# Substitutions in a minibinder against a *Polycladospora coralii* NUDIX protein

The binder covers a surface formed mainly by β-strands of its target, a NUDIX domain-containing protein from *Polycladospora coralii*. This surface offers an exposed strand edge and a patch of aliphatic and aromatic side chains with a polar rim. All structures and binding effects described here are computed, not measured.

Target sequence: MRSLMIEEDRSKSVHLEIIPSVLIFNPSGQVLLRKDAYGDWDLPSGICKGNETLTKTLLIEVYEQTGLVIEDARFIQTTLHKRVGLESYIISAVYVASQVKGLRSKGPNLKYVDVDKLPPHISAIIKTYLKETFFPPRRS

Starting binder sequence: MARRFRLSDLSGMSINPKNIDKIIQLAADAYVLAKQEGEDEDDIDEAKQFLKVLIELKKELEQ

Predicted structure:
């Protein structure tokens, strides 16, 4: 028992979760958010299961959360953040949906939000996406 | 197409200073492979961003 604690104490091990998430815009340019289990508004997303691709996870979880079917989505960026108070990091793999089908859910857990009213971490994602879309870096 | 190391392969892993360098090397190899195989620009960018975020995580672990 004591030797196991010594090994764990020496290394700063963190648990890593990979979370695909998606930007869905409406025609007015607002971003779809959903209320998570903690009551916070965030991008539609899912926790990646080991045997699934990120896009498969995303399509299933977004449909379950919103009723929307993503027909086309493109990877745009990764973000990293630490869960406060936990030895855990999240890597978000962010996609942008270019074609979506289905009824747009309305309810207490879904809303479209103006870009200038987004939570800071989502605003940062939008800023990077817009910068990369209009002023792309060279990829050579 | 060959199955290269992907971001989803890290799901649920414990990461620490002892294994992060090997994981970064695997991600770097995956990026090189994606370019060598002539994958789509978006897939090559995904592999590059995968490598980049792991380097960021290493820096966080060194703090």
């Amino acid at each position: 028992m004591r030797s196991l604690m010594i090994e764990e104490d020496r290394s700063k091990s963190v648990h890593l979760e990979i979370i695909p998430s998606v930007l869905i815009f409406n025609p007015s340019g607002q971003v779809l958010l959903r209320k998570d289990a903690y009551g916070d508004w965030d991008l539609p997303s899912g926790i990646c299961k080991g045997n699934e691709t990120l896009t498969k996870t995303l399509l299933i979880e977004v449909y379950e959360q919103t009723g929307l079917v993503i027909e086309d989505a493109r990877f745009i960026q990764t973000t990293l953040h630490k869960r406060v108070g936990l030895e855990s990091y999240i890597i978000s793999a962010v996609y942008v949906a270019s074609q979506v089908k289905g009824l747009r859910s309305k309810g207490p857990n879904l809303k479209y939000v103006d870009v200038d009213k987004l939570p800071p971490h989502i605003s940062a994602i939008i800023k990077t996406y817009l910068k990369e879309t209009f002023f792309p870096p060279r990829r050579s | 197409m060959a199955r290269r190391f992907r971001l989803s392969d890290l799901s649920g892993m414990s990461i620490n200073p002892k294994n992060i360098d090997k994981i970064i090397q695997l991600a770097a190899d995956a990026y090189v492979l994606a370019k060598q195989e002539g994958e789509d620009e978006d897939d090559i960018d995904e592999a590059k961003q995968f490598l980049k975020v792991l380097i960021e995580l290493k820096k966080e672990l060194e703090q």

In the 63-residue binder, Gly12, Met13 and Ile15 pair with the target backbone at Leu16 and Val14. The preceding loop rests on target Ile18, Cys48 and Leu54, while the second helix lies across target Phe75, Leu80, Tyr89 and Ile91. Each trial modifies the current lead, initially the starting binder, and is compared with it.

## Trial 1: Val53Ala + Leu57Ser

Val53Ala + Leu57Ser greatly reduces predicted binding. In the second helix, Val53 contacts target Thr78, Leu80 and Ile91, and Leu57 contacts target Leu16, Leu80 and Tyr89. With the smaller side chains, the binder cannot be placed reliably on the target. Lost hydrophobic packing is the likely cause, though the two effects cannot be separated.

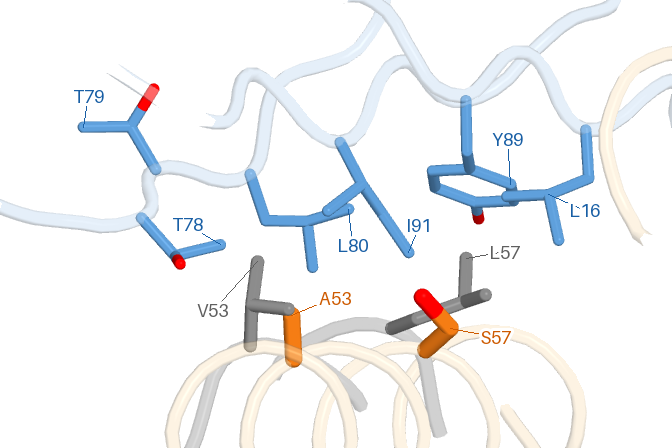
Val53Ala + Leu57Ser, with old side chains in gray, new ones in orange, and target residues including Leu16, Leu80, Tyr89 and Ile91 in blue. Dashes in these pictures mark polar contacts in a single prediction; the text follows the consensus of the predictions, so the two can differ.

## Trial 2: Ser11Ala + Ile15Val

Ser11Ala + Ile15Val ranks higher and becomes the current lead. In the loop, Ala11 still touches target Cys48 but lacks serine's hydrogen bond to that residue's backbone. In the strand, Val15 keeps isoleucine's pairing with target Val14 and its packing against Leu16. These contacts do not explain the gain.

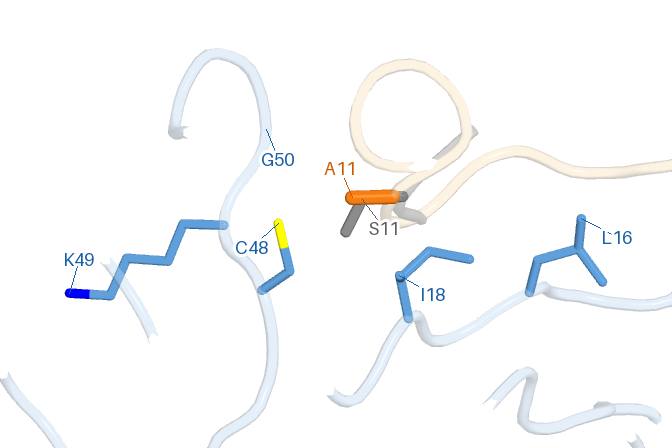
Ser11Ala beside target Ile18 and Cys48.

## Trial 3: Ala11Ser + Leu61Ile

Ala11Ser + Leu61Ile is computed to be unfavorable. Ser11 touches target Ile18 and recovers its hydrogen bond to Cys48, while Ile61, like leucine, meets target Val14. The restored bond may not repay the cost of stripping water from the hydroxyl, or β-branched isoleucine may suit the helix less well.

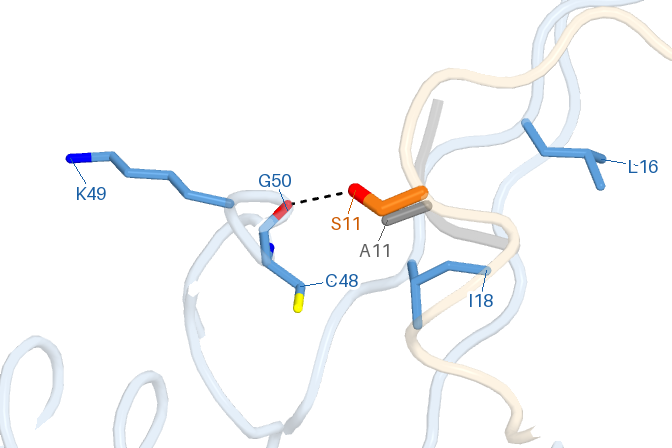
Ala11Ser beside target Ile18 and Cys48.

## Trial 4: Glu46Ala + Gln49Asp

With Glu46Ala + Gln49Asp, predicted binding is reduced. Both helix positions stay against target Phe75, and Asp49 adds hydrogen bonds to target Thr78. A partly buried carboxylate could cost more than those bonds return, or Ala46 could cover the aromatic ring less well.

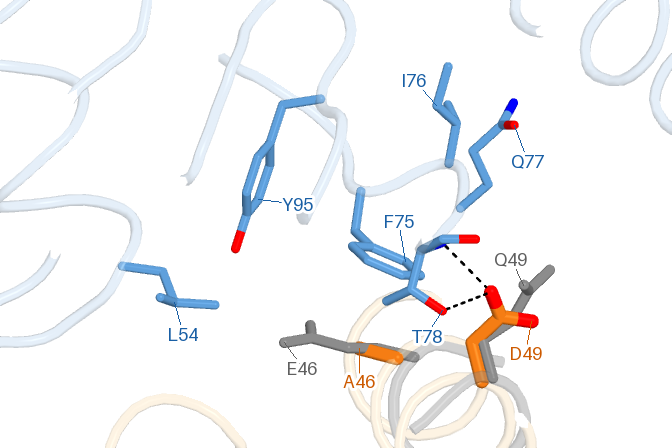
Glu46Ala + Gln49Asp near target Phe75, Thr78 and Tyr95.

## Trial 5: Glu56Pro + Glu62Asp

Glu56Pro + Glu62Asp ranks lower. Pro56 retains the contact with target Leu80, Asp62 loses a marginal one with target Lys12, and binder Glu46 gains a hydrogen bond to target Tyr95. Proline lacks the amide hydrogen needed within a helix, so backbone strain is a plausible cause.

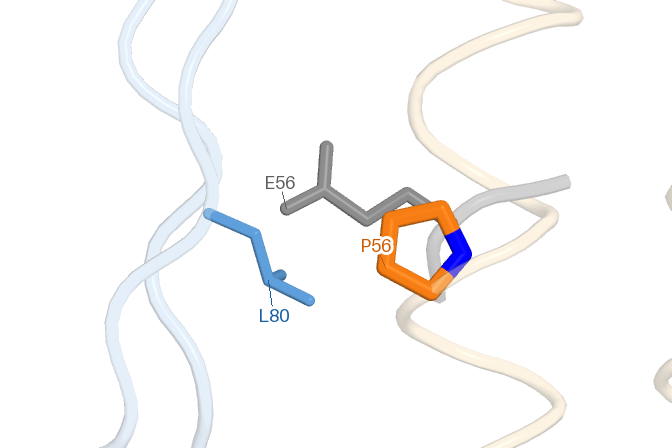
Glu56Pro next to target Leu80.

## Trial 6: Met13Val + Gln49Ser

Met13Val + Gln49Ser leaves predicted binding unchanged and is not kept. Binder residue 13 pairs with target Leu16 through its backbone, which valine preserves. Ser49 stays against target Phe75 and adds hydrogen bonds to Thr78, and binder Glu46 again bonds to target Tyr95, without net benefit.

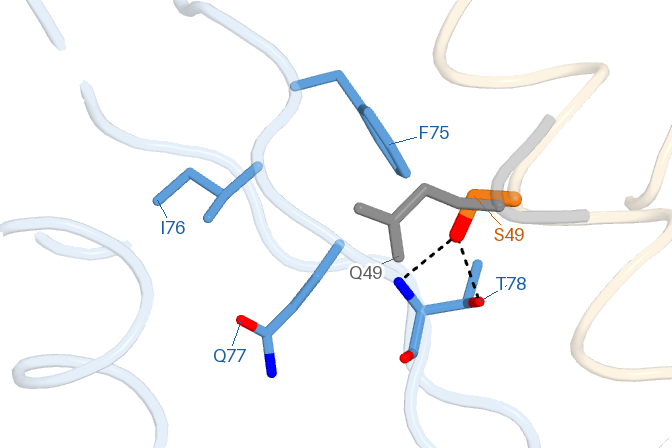
Gln49Ser near target Phe75 and Thr78.

## Trial 7: Leu57Ile + Glu60Thr

Leu57Ile + Glu60Thr reduces predicted binding. Ile57 keeps target Leu80 and Tyr89 but no longer reaches Leu16, while Thr60 preserves glutamate's packing and hydrogen bond with target Tyr89. The backbone of binder Gln49 also loses its bond to target Thr78. Leucine's shape, beyond its hydrophobicity, may matter here.

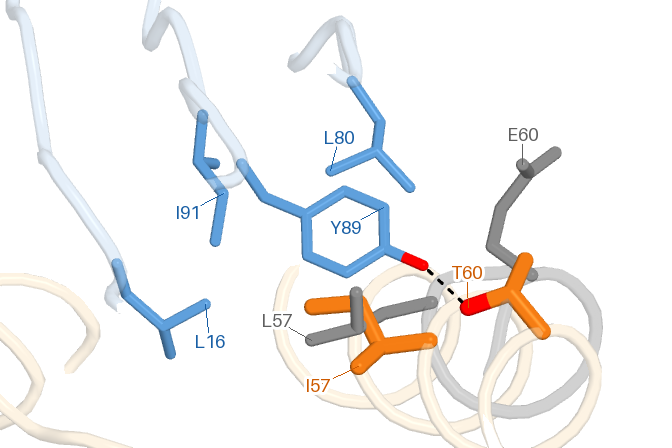
Leu57Ile + Glu60Thr among target Leu16, Leu80 and Tyr89.

## Trial 8: Ser8Arg + Tyr31His

Ser8Arg + Tyr31His ranks about level with the current lead, which stands. Loop residue 8 shifts from target Leu54 to Thr53, and binder Ala11 picks up target Lys49. Position 31, in the binder's first helix, makes no lasting target contact with either side chain.

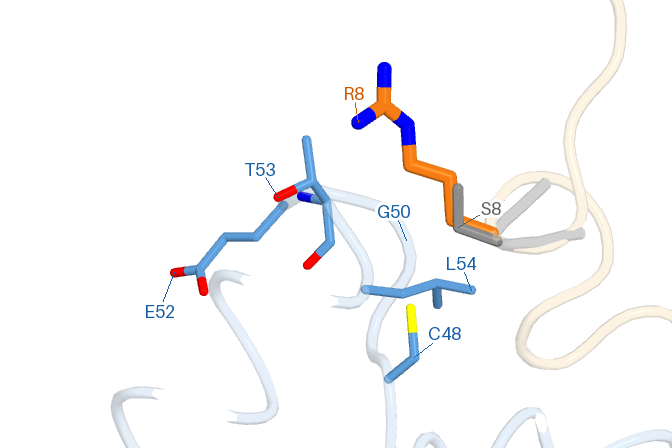
Ser8Arg near target Thr53 and Leu54.

## Trial 9: Leu57Phe + Leu61Phe

Leu57Phe + Leu61Phe is computed to be strongly unfavorable. Phe57 trades target Leu16 for Val14 while keeping Leu80 and Tyr89, and Phe61 remains on target Val14. Both rings now meet the same small residue, which suggests crowding that keeps the helix from seating well.

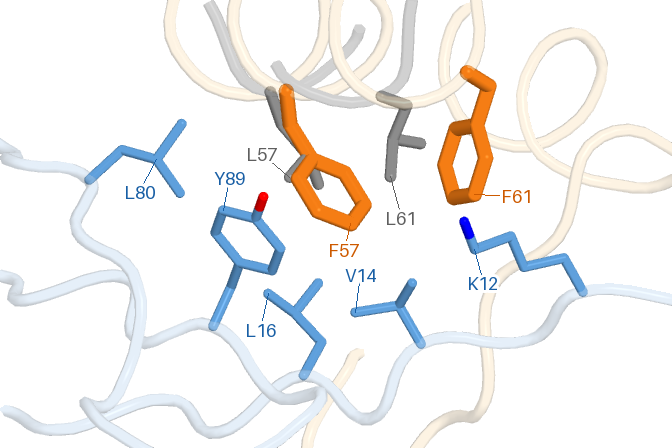
Leu57Phe + Leu61Phe among target Val14, Leu16, Leu80 and Tyr89.

## Trial 10: Ser14Tyr + Asp42Asn

Ser14Tyr + Asp42Asn improves predicted binding, and both substitutions join the current lead. Where Ser14 only grazes the target strand, Tyr14 lies against target Ser13 and His15. Asp42 hardly reaches target Arg74, whereas Asn42 packs against Arg74 and Phe75 and hydrogen-bonds to the Phe75 backbone. The broad ring and the amide, which unlike a carboxylate can donate hydrogen bonds, could each contribute. Elsewhere, binder Glu46 packs against and bonds to target Tyr95, and binder Asp45 sits near the like charge of target Glu132.

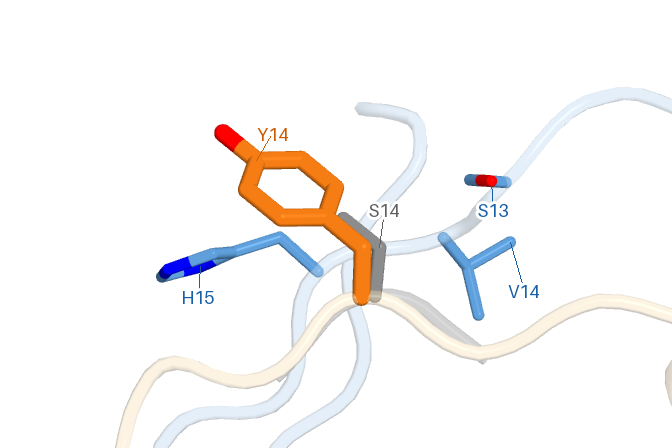
Ser14Tyr beside target Ser13, Val14 and His15.

## Trial 11: Tyr14Phe + Gln49Ala

Tyr14Phe + Gln49Ala is computed to be neutral and is not kept. Phe14 holds the contacts with target Ser13 and His15, so the hydroxyl appears dispensable. In the current lead, the Gln49 side chain touches target Gln77 and bonds to the backbone of Ile76 and Thr78. Ala49 loses these interactions but keeps target Phe75 and its own backbone bond to Thr78. Binder Asp45 also moves clear of target Glu132, which may offset a loss.

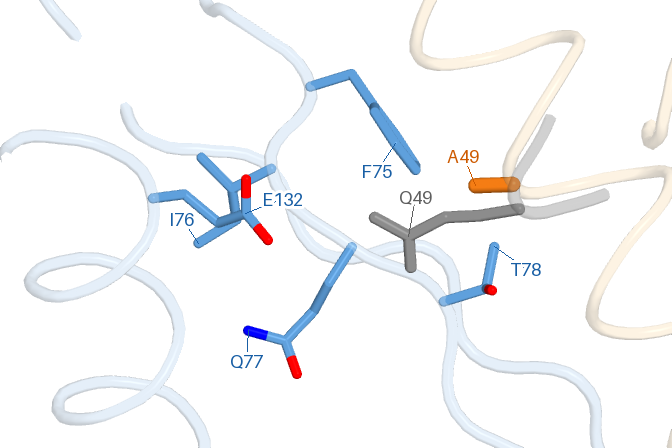
Gln49Ala near target Phe75, Ile76, Gln77 and Thr78.

## Trial 12: Met13Lys + Gln49Ser

After Met13Lys + Gln49Ser, predicted binding is unchanged, as is the current lead. Lys13 maintains the pairing with target Leu16 and adds contact with target Ile6. Ser49 gives up target Ile76 and Gln77 but bonds to the Thr78 side chain, and binder Asp45 is again clear of target Glu132. Both substituted positions seem tolerant, perhaps because their backbone bonds persist.

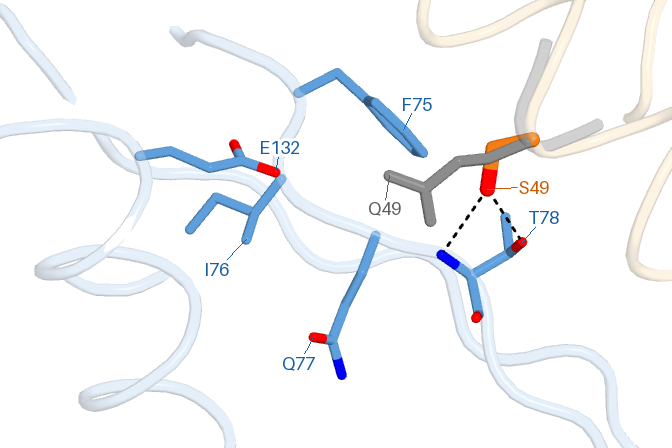
Gln49Ser with target Phe75, Thr78 and Glu132.

## Trial 13: Gln49Ser + Val53Thr

Gln49Ser + Val53Thr ranks about the same and is not carried forward. Ser49 behaves as in the previous trial. Thr53 keeps target Ile91, loses Leu80 and hydrogen-bonds to Thr78. Threonine has nearly the shape of valine, and a partner for its hydroxyl probably compensates for its polarity.

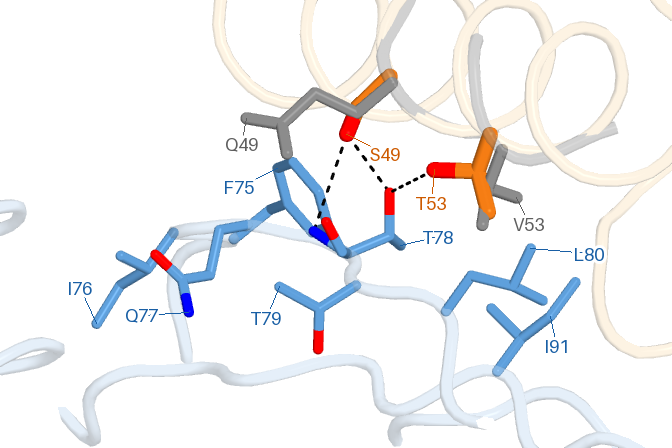
Gln49Ser + Val53Thr near target Phe75, Thr78, Leu80 and Ile91.

## Trial 14: Asp45Asn + Val53Thr

Asp45Asn + Val53Thr has no clear effect on predicted binding, so the current lead stands. Asn45 removes the like-charge pairing with target Glu132 and only brushes the surface, while Thr53 again exchanges packing on target Leu80 for a bond to Thr78. The repulsion may be too weak for its relief to matter.

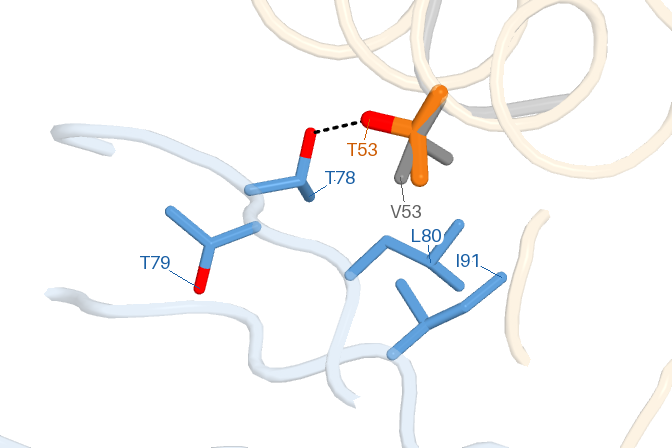
Val53Thr among target Thr78, Leu80 and Ile91.

## Trial 15: Glu37Asp + Gln49Ser

Glu37Asp + Gln49Ser is computed to be neutral and is set aside. Residue 37, in the binder's first helix, has no stable target contact before or after. Ser49 once more trades glutamine's reach to target Ile76 and Gln77 for a bond to the Thr78 side chain, apparently an even exchange.

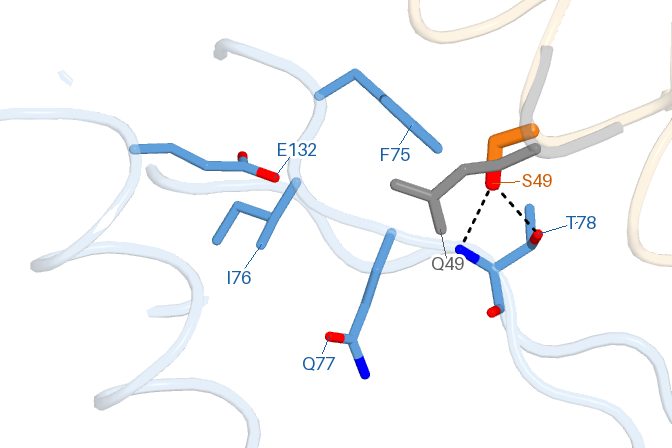
Gln49Ser beside target Ile76, Gln77 and Thr78.

## Trial 16: Val53Leu + Leu57Gln

Val53Leu + Leu57Gln ranks far lower. Leu53 still meets target Leu80 and Ile91, but Gln57 loses target Leu16 and Leu80, retaining only Tyr89. Along the binder helix, Asp45 gains contact with target Phe75, but Glu46 stops packing against target Tyr95, Glu56 leaves target Leu80, and the Gln49 backbone bond to target Thr78 is lost. A polar amide on the hydrophobic patch, extra bulk at position 53, or both may displace the helix.

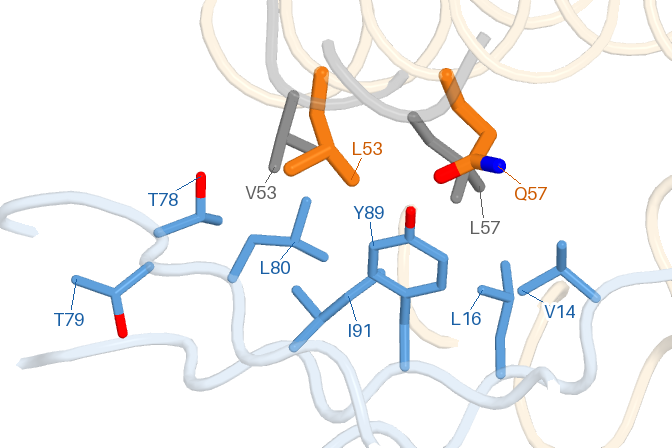
Val53Leu + Leu57Gln among target Leu16, Leu80, Tyr89 and Ile91.

## Trial 17: Met1Gly + Asp45Asn

Met1Gly + Asp45Asn leaves predicted binding unchanged and is not kept. The binder's first residue makes no lasting target contact in either form. Asn45 removes the charge near target Glu132 and only skims Phe75 and Ile76, while binder Gln49 loses its contacts with target Ile76 and Gln77. Neutralizing position 45 again brings no evident gain.

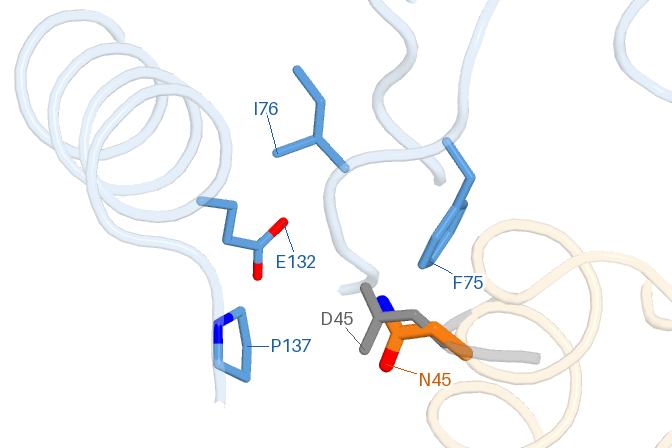
Asp45Asn near target Phe75, Ile76 and Glu132.

## Final design: Ser11Ala + Ser14Tyr + Ile15Val + Asp42Asn

The best design is the one from trial 10. It ranks far higher than the starting binder, and its interface is predicted with confidence.

Final binder sequence: MARRFRLSDLAGMYVNPKNIDKIIQLAADAYVLAKQEGEDENDIDEAKQFLKVLIELKKELEQ

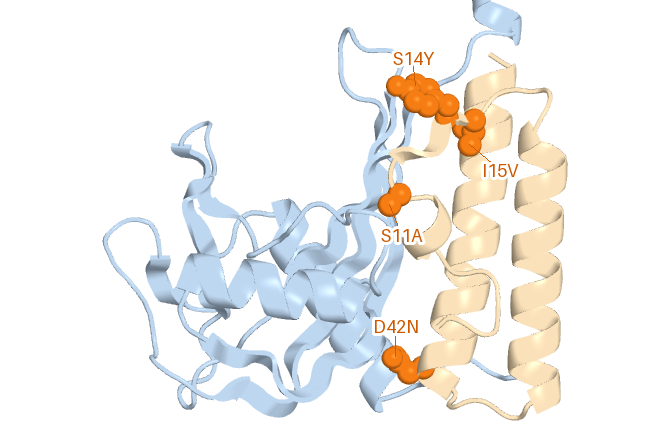
The final complex, with the target in pale blue, the binder in pale orange and side chains that differ from the start as orange spheres.

## What this target wants from a binder

The predictions favor a strand, binder residues 12 to 15, paired with target Val14 and Leu16, together with a helix that fits closely over target Leu16, Leu80, Tyr89 and Ile91. Leucine is preferred at binder position 57: every variant replacing it ranks lower, although each carries a second substitution. Position 53 suits valine or the similarly shaped threonine, and neither alternative tried at 61 comes out ahead of leucine.

Around this core, the favored binder residues come in pairs whose members are not tested alone: Ala11 with Val15, and an aromatic ring at 14, against target Ser13 and His15, with Asn42, against target Arg74 and Phe75. Binder position 49 accepts glutamine, serine or alanine, and positions 8, 13 and 45 tolerate the changes tried.

The predictions argue against polar or aromatic residues at binder position 57, proline within the second helix, and Asp49 combined with Ala46. Added hydrogen bonds do not reliably improve predicted binding, whereas the largest losses all accompany changes to the helix's hydrophobic face.